The target is an ACT domain-containing protein from Bacillota, and the sequence used here may be a single domain of it. The site is formed mostly by β-strands and adjoining loops, with a mix of hydrophobic and charged side chains. The binder is a 113-residue nanobody, numbered sequentially along its chain rather than by an antibody scheme. All structures and outcomes here are computed, and none has been measured.

Target sequence: MVQQLSVFLQNKPGKLAALTRALAEGGIDIRALSIADTTDFGILRLLVSDTAKAKAILDAGNYAAGITGVTVVAVPDVPGGLARVLTLLADGGVDIEYMYSLIGRGEDRAYMVFRVSDEARLLALLEQDGLSTIADAQLGIR

Starting nanobody: QVQLQESGGGLVQAGGSLRLSCAASGNTSSIREMGWYRQAPGKEREFVAAIESLDEKFYADSVKGRFTISRDNAKNTVYLQMNSLKPEDTAVYYCASDLGRYWGQGTQVTVSS

The two are predicted to dock like this:
Amino acid sequence: MVQQLSVFLQNKPGKLAALTRALAEGGIDIRALSIADTTDFGILRLLVSDTAKAKAILDAGNYAAGITGVTVVAVPDVPGGLARVLTLLADGGVDIEYMYSLIGRGEDRAYMVFRVSDEARLLALLEQDGLSTIADAQLGIR
Amino acid sequence: QVQLQESGGGLVQAGGSLRLSCAASGNTSSIREMGWYRQAPGKEREFVAAIESLDEKFYADSVKGRFTISRDNAKNTVYLQMNSLKPEDTAVYYCASDLGRYWGQGTQVTVSS
Repeated sequence: MVQQLSVFLQNKPGKLAALTRALAEGGIDIRALSIADTTDFGILRLLVSDTAKAKAILDAGNYAAGITGVTVVAVPDVPGGLARVLTLLADGGVDIEYMYSLIGRGEDRAYMVFRVSDEARLLALLEQDGLSTIADAQLGIR
Repeated sequence: QVQLQESGGGLVQAGGSLRLSCAASGNTSSIREMGWYRQAPGKEREFVAAIESLDEKFYADSVKGRFTISRDNAKNTVYLQMNSLKPEDTAVYYCASDLGRYWGQGTQVTVSS
């Protein structure tokens, strides 16, 4: 499991910019992000270079933030690579709550974040198909 | 279409407890998040707590350690357990789903000193 920061935000002008600036001032690099929002609210999801330090920065800023475990999968970076992984999960009965990509790419691989209803089933399916998960250290996350 | 119905509000003395309930009906299988918000007279509505479908939970700083959000998936109901209540917690409490896409009518919580 890779550690994800999740932040509940009210969508006001400059809120996201202020949050990312606070992280940057603390020396935190953002490796992946996703936002699910409506007009008024959003959930920001982040993989960062130093999860504990980032959490402390966000707590000091009175953000509603938490840490949750997610799975990072190395997906073949070819046409149809993601579709194969998604088909494997669907056929195996794994429900994807959400997914998003890392900023940048590895050689021959795209890194995808998954939050799923059945982590053990996800890992079993990936192993059967010869696919790898990626640990925090491999992403440069402390 | 989702409909939300709050219950459990009322008058309570400072230091007391209340449990709010929010029952969802309609297209409940599409709900990915439910939350509680509150609005005191003369103030903007503020976020209180939220829970997403895999039990990731969020709390406003002002309620951390005192309030607990939980979900009963079988009943499509979300709860807000409010402990150590303060007069500052006096507000109309609203249930909302999917980051404010659907709202309930609200339930009054009054904390007397």

In the starting model, binder residues Tyr37, Phe47, Ala50, Phe58 and Leu99 surround target Phe8, while CDR1 and CDR2 approach target Glu97. Each step mutates the reference, the best design so far, and is compared with it.

Step 1 makes Arg32Lys in CDR1, and computed binding is about unchanged. The arginine forms a salt bridge with target Glu97, whereas the lysine only grazes that residue, and binder Leu99 also loses contact with target Gly42. This salt bridge seems dispensable as long as a positive charge stays nearby. The reference keeps Arg32.

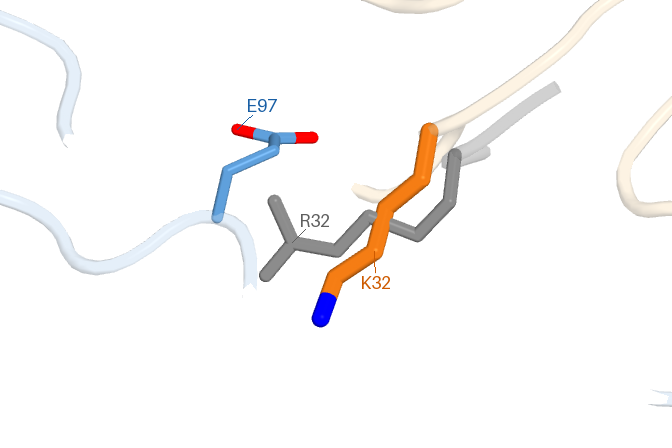
Arg32Lys beside target Glu97, with the old side chain in gray, the new one in orange and the target in blue, as in all the close-ups. In every panel, a dashed line is a polar contact in that particular model; a bond that most other predictions lack is treated as absent in the text.

Step 2, Asp98Leu in CDR3, gives a far poorer predicted binder. The aspartate makes only glancing contact with target Thr38, and the mutant cannot be placed reliably on the target. So small a contact does not explain the loss; the aspartate may instead help shape the loop that presents binder Leu99. Asp98 stays.

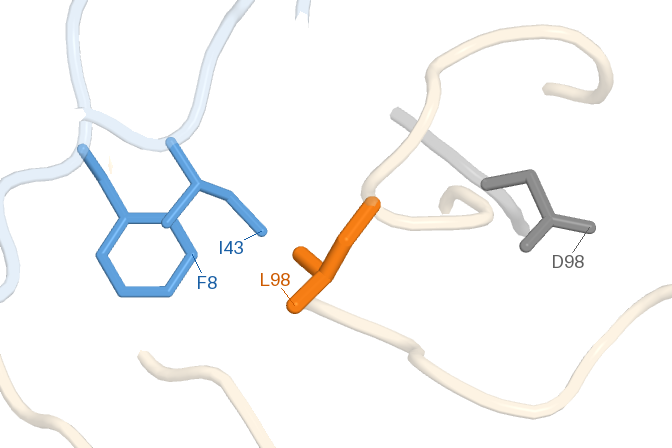
Asp98Leu, shown with target Phe8 and Ile43.

With Leu99His in step 3, computed binding goes down sharply. The leucine in CDR3 rests against target Phe8, Asp37, Thr38, Phe41, Gly42 and Ile43, and its backbone hydrogen-bonds to Thr38. The histidine variant has no dependable binding mode. A flat, polar ring probably suits this largely hydrophobic patch badly, and the leucine is retained.

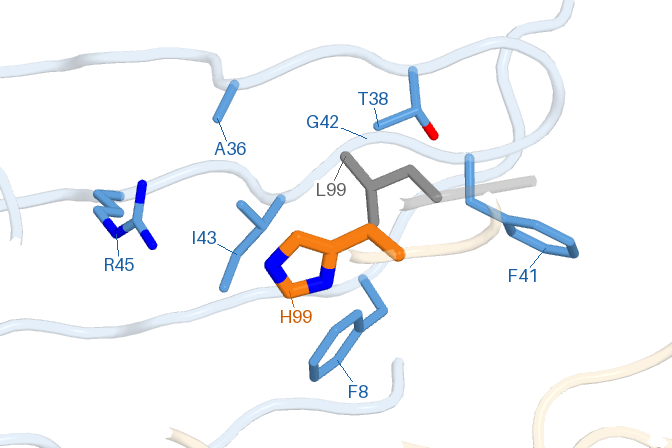
Leu99His among target Phe8, Ala36, Thr38, Phe41, Gly42, Ile43 and Arg45.

Step 4 introduces Ser53Arg in CDR2, which is predicted to bind better. The serine offers target Glu97 a hydrogen bond, while the arginine lies along it and forms a salt bridge. Neighbouring binder Glu52 changes partners too: it no longer sits close to the like charge of Glu97, and instead touches target Ile43 and pairs with target Arg45. The gain plausibly reflects better charge matching at both positions. This design becomes the reference.

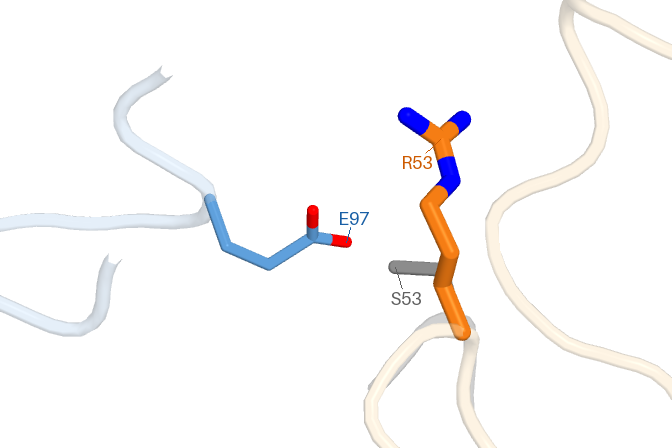
Ser53Arg next to target Glu97.

Leu54Ile, in step 5, is inferior by the score. The CDR2 leucine lies against target Glu97, Arg115 and Ser117, with a backbone hydrogen bond to Arg115. Isoleucine keeps all of this and adds target Val116, so the contacts do not account for the result. Branching closer to the backbone may strain the loop. Leu54 remains.

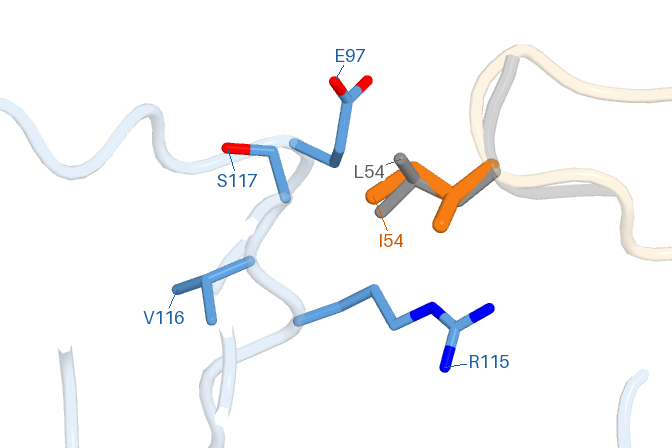
Leu54Ile against target Glu97, Arg115, Val116 and Ser117.

Step 6 tries Phe58Met in CDR2 and yields a poorer predicted binder. Methionine reaches the same target residues as the ring does: Ser6, Val7, Phe8 and Ile43. Around it, however, the interface shifts. Binder Phe47 gains contact with target Ala64, and binder Glu56 trades its hydrogen bond to target Ser6 for a salt bridge with target Arg115. Binder Ala50 leaves target Phe8, and binder Lys64 nears the like charge of target Lys55. A flexible chain may hold this region less precisely than a rigid ring. The mutation is dropped.

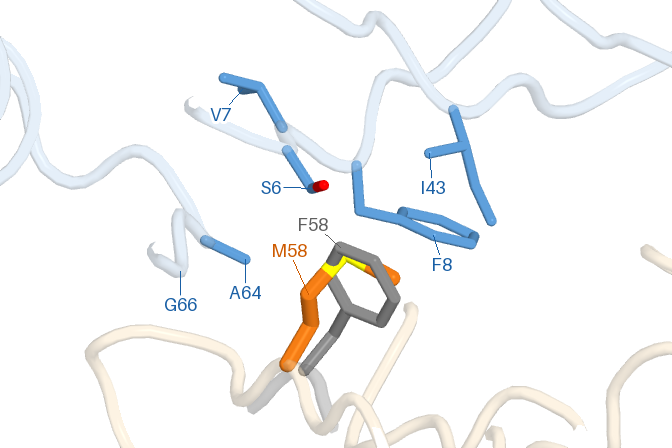
Phe58Met with target Ser6, Val7, Phe8, Ile43, Ala64 and Gly66.

In step 7, Leu54Met + Tyr59Phe, both in CDR2, is predicted to bind worse. Methionine still touches target Glu97 but loses the leucine's contacts with Arg115 and Ser117, including the backbone hydrogen bond. Position 59 brushes target Ala64 with either ring. Elsewhere, binder Glu56 pairs with target Arg45, and binder Glu52 leaves target Ile43. The losses at position 54 are a plausible cause, but the two mutations are not tested separately. Neither is kept.

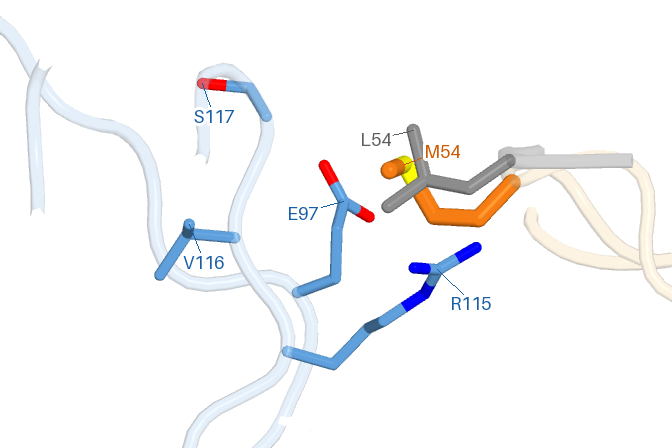
Leu54Met near target Glu97, Arg115, Val116 and Ser117.

Step 8 makes Tyr59Gln, and the score is essentially level. Both side chains merely skim target Ala64, which suggests that this peripheral position has little need of an aromatic ring. The reference is unchanged.

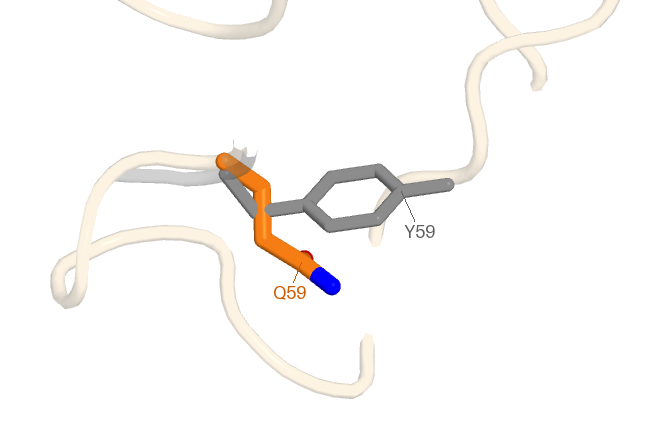
Tyr59Gln, with no target residue close enough to be drawn.

For Glu56Leu in step 9, computed binding goes up. The CDR2 glutamate hydrogen-bonds to target Ser6 and touches Thr68. Leucine gives up the hydrogen bond but lies across target Gly66 and Thr68, and binder Phe58 gains contact with target Ala64. This stretch of strand has no charge of its own, so a neutral side chain may be cheaper to bury against it than a carboxylate. The new reference carries Ser53Arg + Glu56Leu.

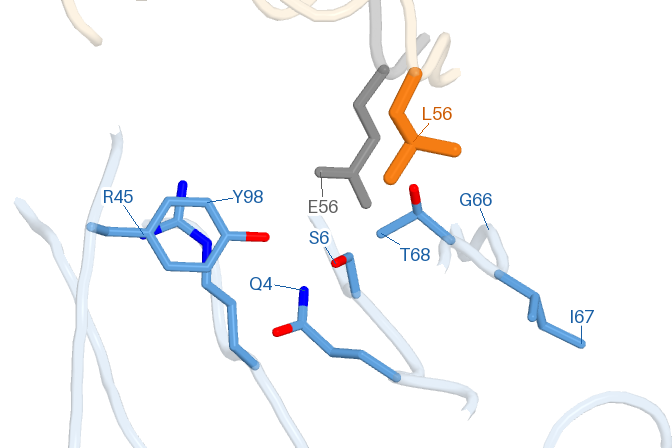
Glu56Leu with target Gln4, Ser6, Arg45, Gly66, Ile67, Thr68 and Tyr98.

Step 10, Arg53Leu, is predicted to bind far worse. Leucine still rests on target Glu97, but the salt bridge is gone. Contact alone appears insufficient here, probably because a hydrocarbon covers the carboxylate without giving it a polar partner. Arg53 stays.

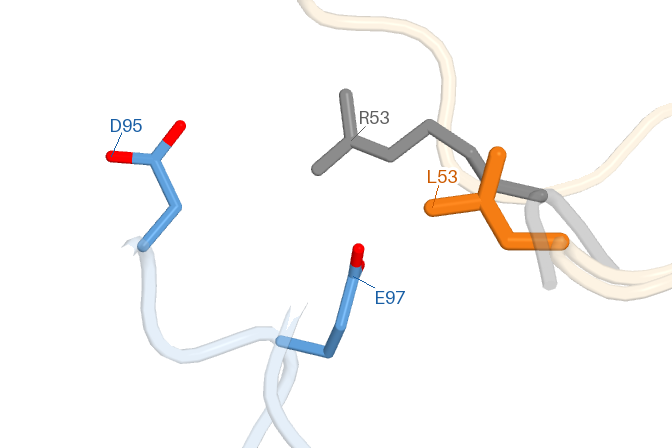
Arg53Leu beside target Asp95 and Glu97.

Phe58Ser + Tyr59Phe, in step 11, is greatly inferior by the score. In the reference, Phe58 spans target Ser6, Val7, Phe8, Ile43 and Ala64, while Tyr59 hardly reaches Ala64. The variant finds no trustworthy placement. Replacing the large ring with a small polar group is the likelier cause, since position 59 tolerates glutamine, although this pair cannot prove it. Both mutations are discarded.

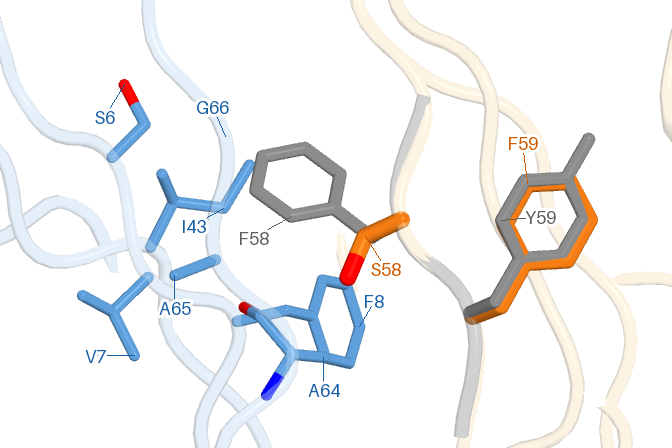
Phe58Ser + Tyr59Phe laid onto the reference pose, with target Ser6, Val7, Phe8, Ile43, Ala64, Ala65 and Gly66.

Step 12 makes Arg53His, a poorer predicted binder. Histidine touches target Glu97 and hydrogen-bonds to it, but forms no salt bridge, and binder Arg32 loses a hydrogen bond that it makes to the Glu97 backbone in the reference. The drop is smaller than with leucine. Taken with the original serine, this suggests that a hydrogen-bond donor partly satisfies Glu97 and that a long, positive side chain does so better. The arginine is kept.

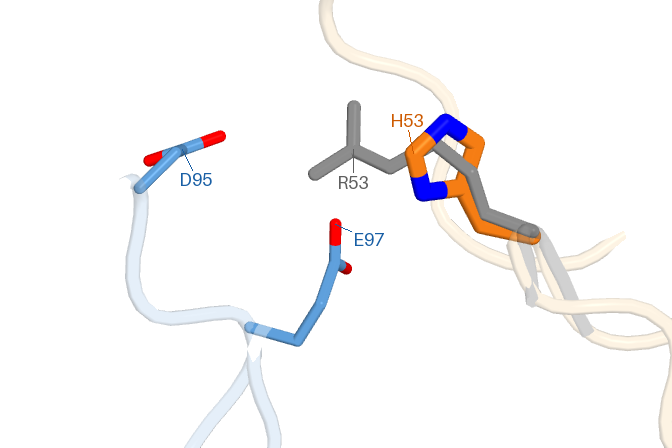
Arg53His beside target Asp95 and Glu97.

With Leu56Gln in step 13, predicted binding holds about steady. In place of the leucine's contacts with target Gly66 and Thr68, glutamine touches Ser6 and hydrogen-bonds to Thr68. Since a neutral polar residue matches leucine, the gain in step 9 may owe more to removing the negative charge than to adding hydrophobic surface. Leu56 remains in the reference.

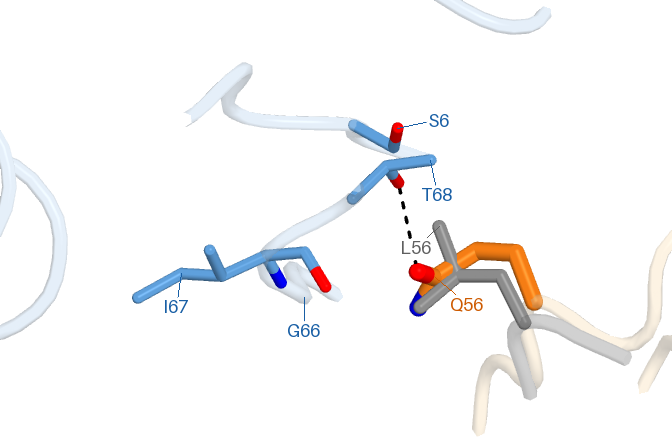
Leu56Gln with target Ser6, Gly66, Ile67 and Thr68.

Step 14 tests Arg32Asn, and computed binding goes down. In the current reference, the arginine has both a salt bridge with target Glu97 and a hydrogen bond to its backbone, whereas asparagine scarcely reaches it. Lysine also makes little contact in step 1, yet costs nothing evident. The retained positive charge may explain the difference, though the two steps start from different references. Arg32 is retained.

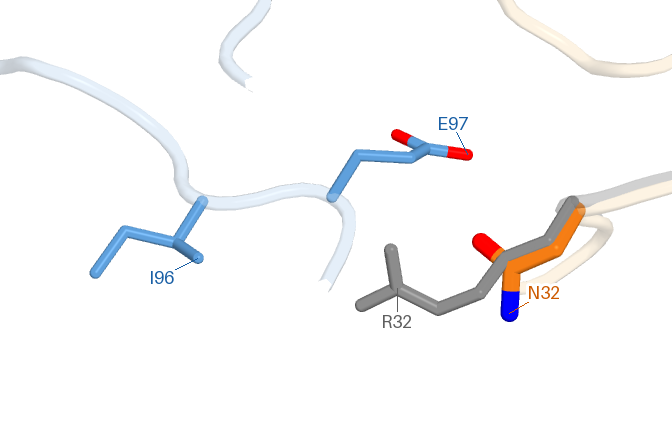
Arg32Asn near target Ile96 and Glu97.

Step 15, Phe58Ile, produces a much poorer predicted binder. The ring's contacts with target Ser6, Val7, Phe8, Ile43 and Ala64 give way to a model with no reliable pose. Isoleucine is hydrophobic but short and branched, and it fares worse against its reference than the longer methionine does. Reach and a broad, flat face therefore seem to matter here. Phe58 stays.

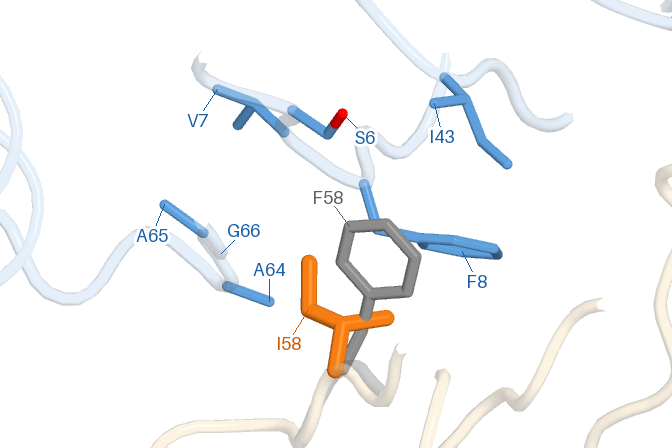
Phe58Ile laid onto the reference pose, with target Ser6, Val7, Phe8, Ile43, Ala64, Ala65 and Gly66.

In step 16, Met34Thr + Leu56Val is inferior by the score. Position 34 in CDR1 has no lasting contact with the target before or after. The shorter valine keeps target Thr68 but loses Gly66. The cost could come from that lost reach or from disturbing the nanobody's core, where Met34 usually lies, and the step cannot separate the two. Neither mutation is carried forward.

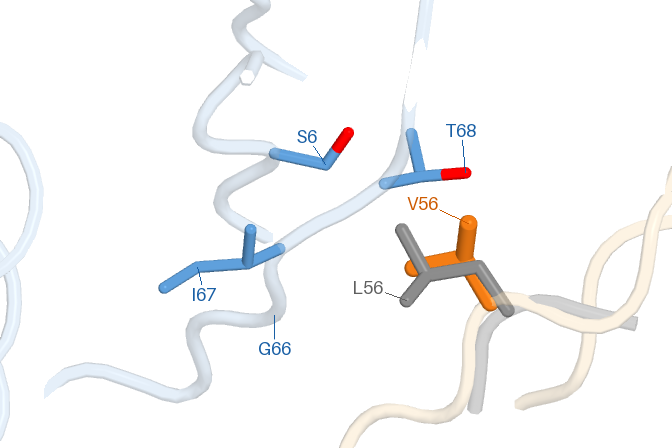
Leu56Val with target Ser6, Gly66, Ile67 and Thr68.

Leu54Ala, in step 17, is predicted to bind worse. The leucine's contacts with target Glu97, Arg115 and Ser117 disappear, and alanine makes no persistent ones of its own. As isoleucine also falls short, this position appears to depend on shape as well as size. The reference keeps Leu54.

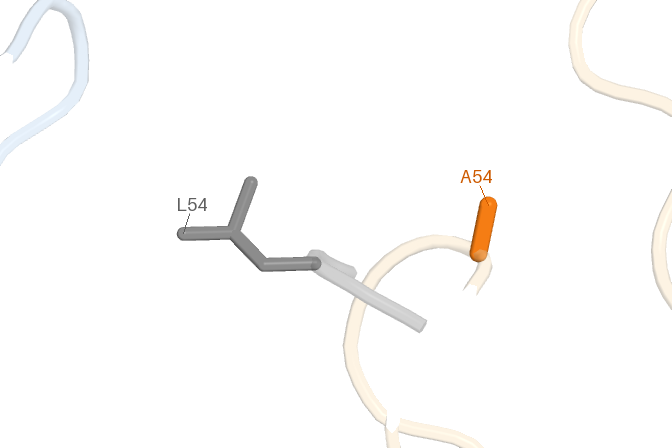
Leu54Ala, with the old binder laid onto the new pose and no target residue close enough to be drawn.

Step 18 combines Asp55Gly + Lys57Ile in CDR2 and gives a better predicted binder. Neither position holds a steady contact with the target before or after, so the contacts offer no explanation. Glycine may ease the turn of the loop, and isoleucine may favor the strand that follows, but neither mutation can be credited alone. Both enter the reference.

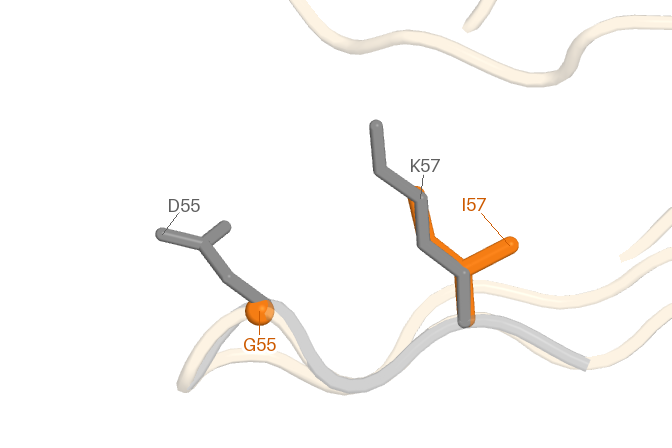
Asp55Gly + Lys57Ile, with no target residue close enough to be drawn.

The best design overall is thus Ser53Arg + Asp55Gly + Glu56Leu + Lys57Ile, with all its mutations in CDR2. It is predicted to bind far better than the starting nanobody, and its interface is modelled with confidence.

Final nanobody: QVQLQESGGGLVQAGGSLRLSCAASGNTSSIREMGWYRQAPGKEREFVAAIERLGLIFYADSVKGRFTISRDNAKNTVYLQMNSLKPEDTAVYYCASDLGRYWGQGTQVTVSS

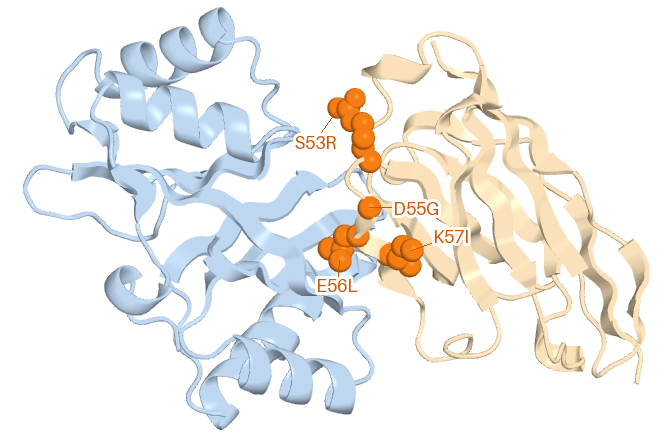
The whole final complex, with the target in pale blue, the binder in pale orange and the side chains that differ from the start as orange spheres.

Against this target, the predictions favor a binder that covers the hydrophobic patch around target Phe8, Phe41 and Ile43 with well-fitting nonpolar side chains. Binder Phe58 and Leu99 are central to this, joined by framework residues Tyr37, Phe47 and Trp103, whose roles are not tested by mutation. Smaller side chains at binder position 58 and histidine at 99 are best avoided, as is leucine in place of binder Asp98, even though that residue makes little contact.

At target Glu97, the predictions favor positive charge: arginine at binder position 53, and arginine or possibly lysine at 32. Neutral residues do worse at both, especially leucine at 53. Binder Glu52 complements this arrangement by pairing with target Arg45. Leucine is the preferred fit at binder position 54, against target Glu97, Arg115 and Ser117, while position 56, over target Thr68, does better with neutral leucine or glutamine than with glutamate. Binder position 59 tolerates glutamine, and Gly55 with Ile57 is favored as a pair, apparently without either touching the target.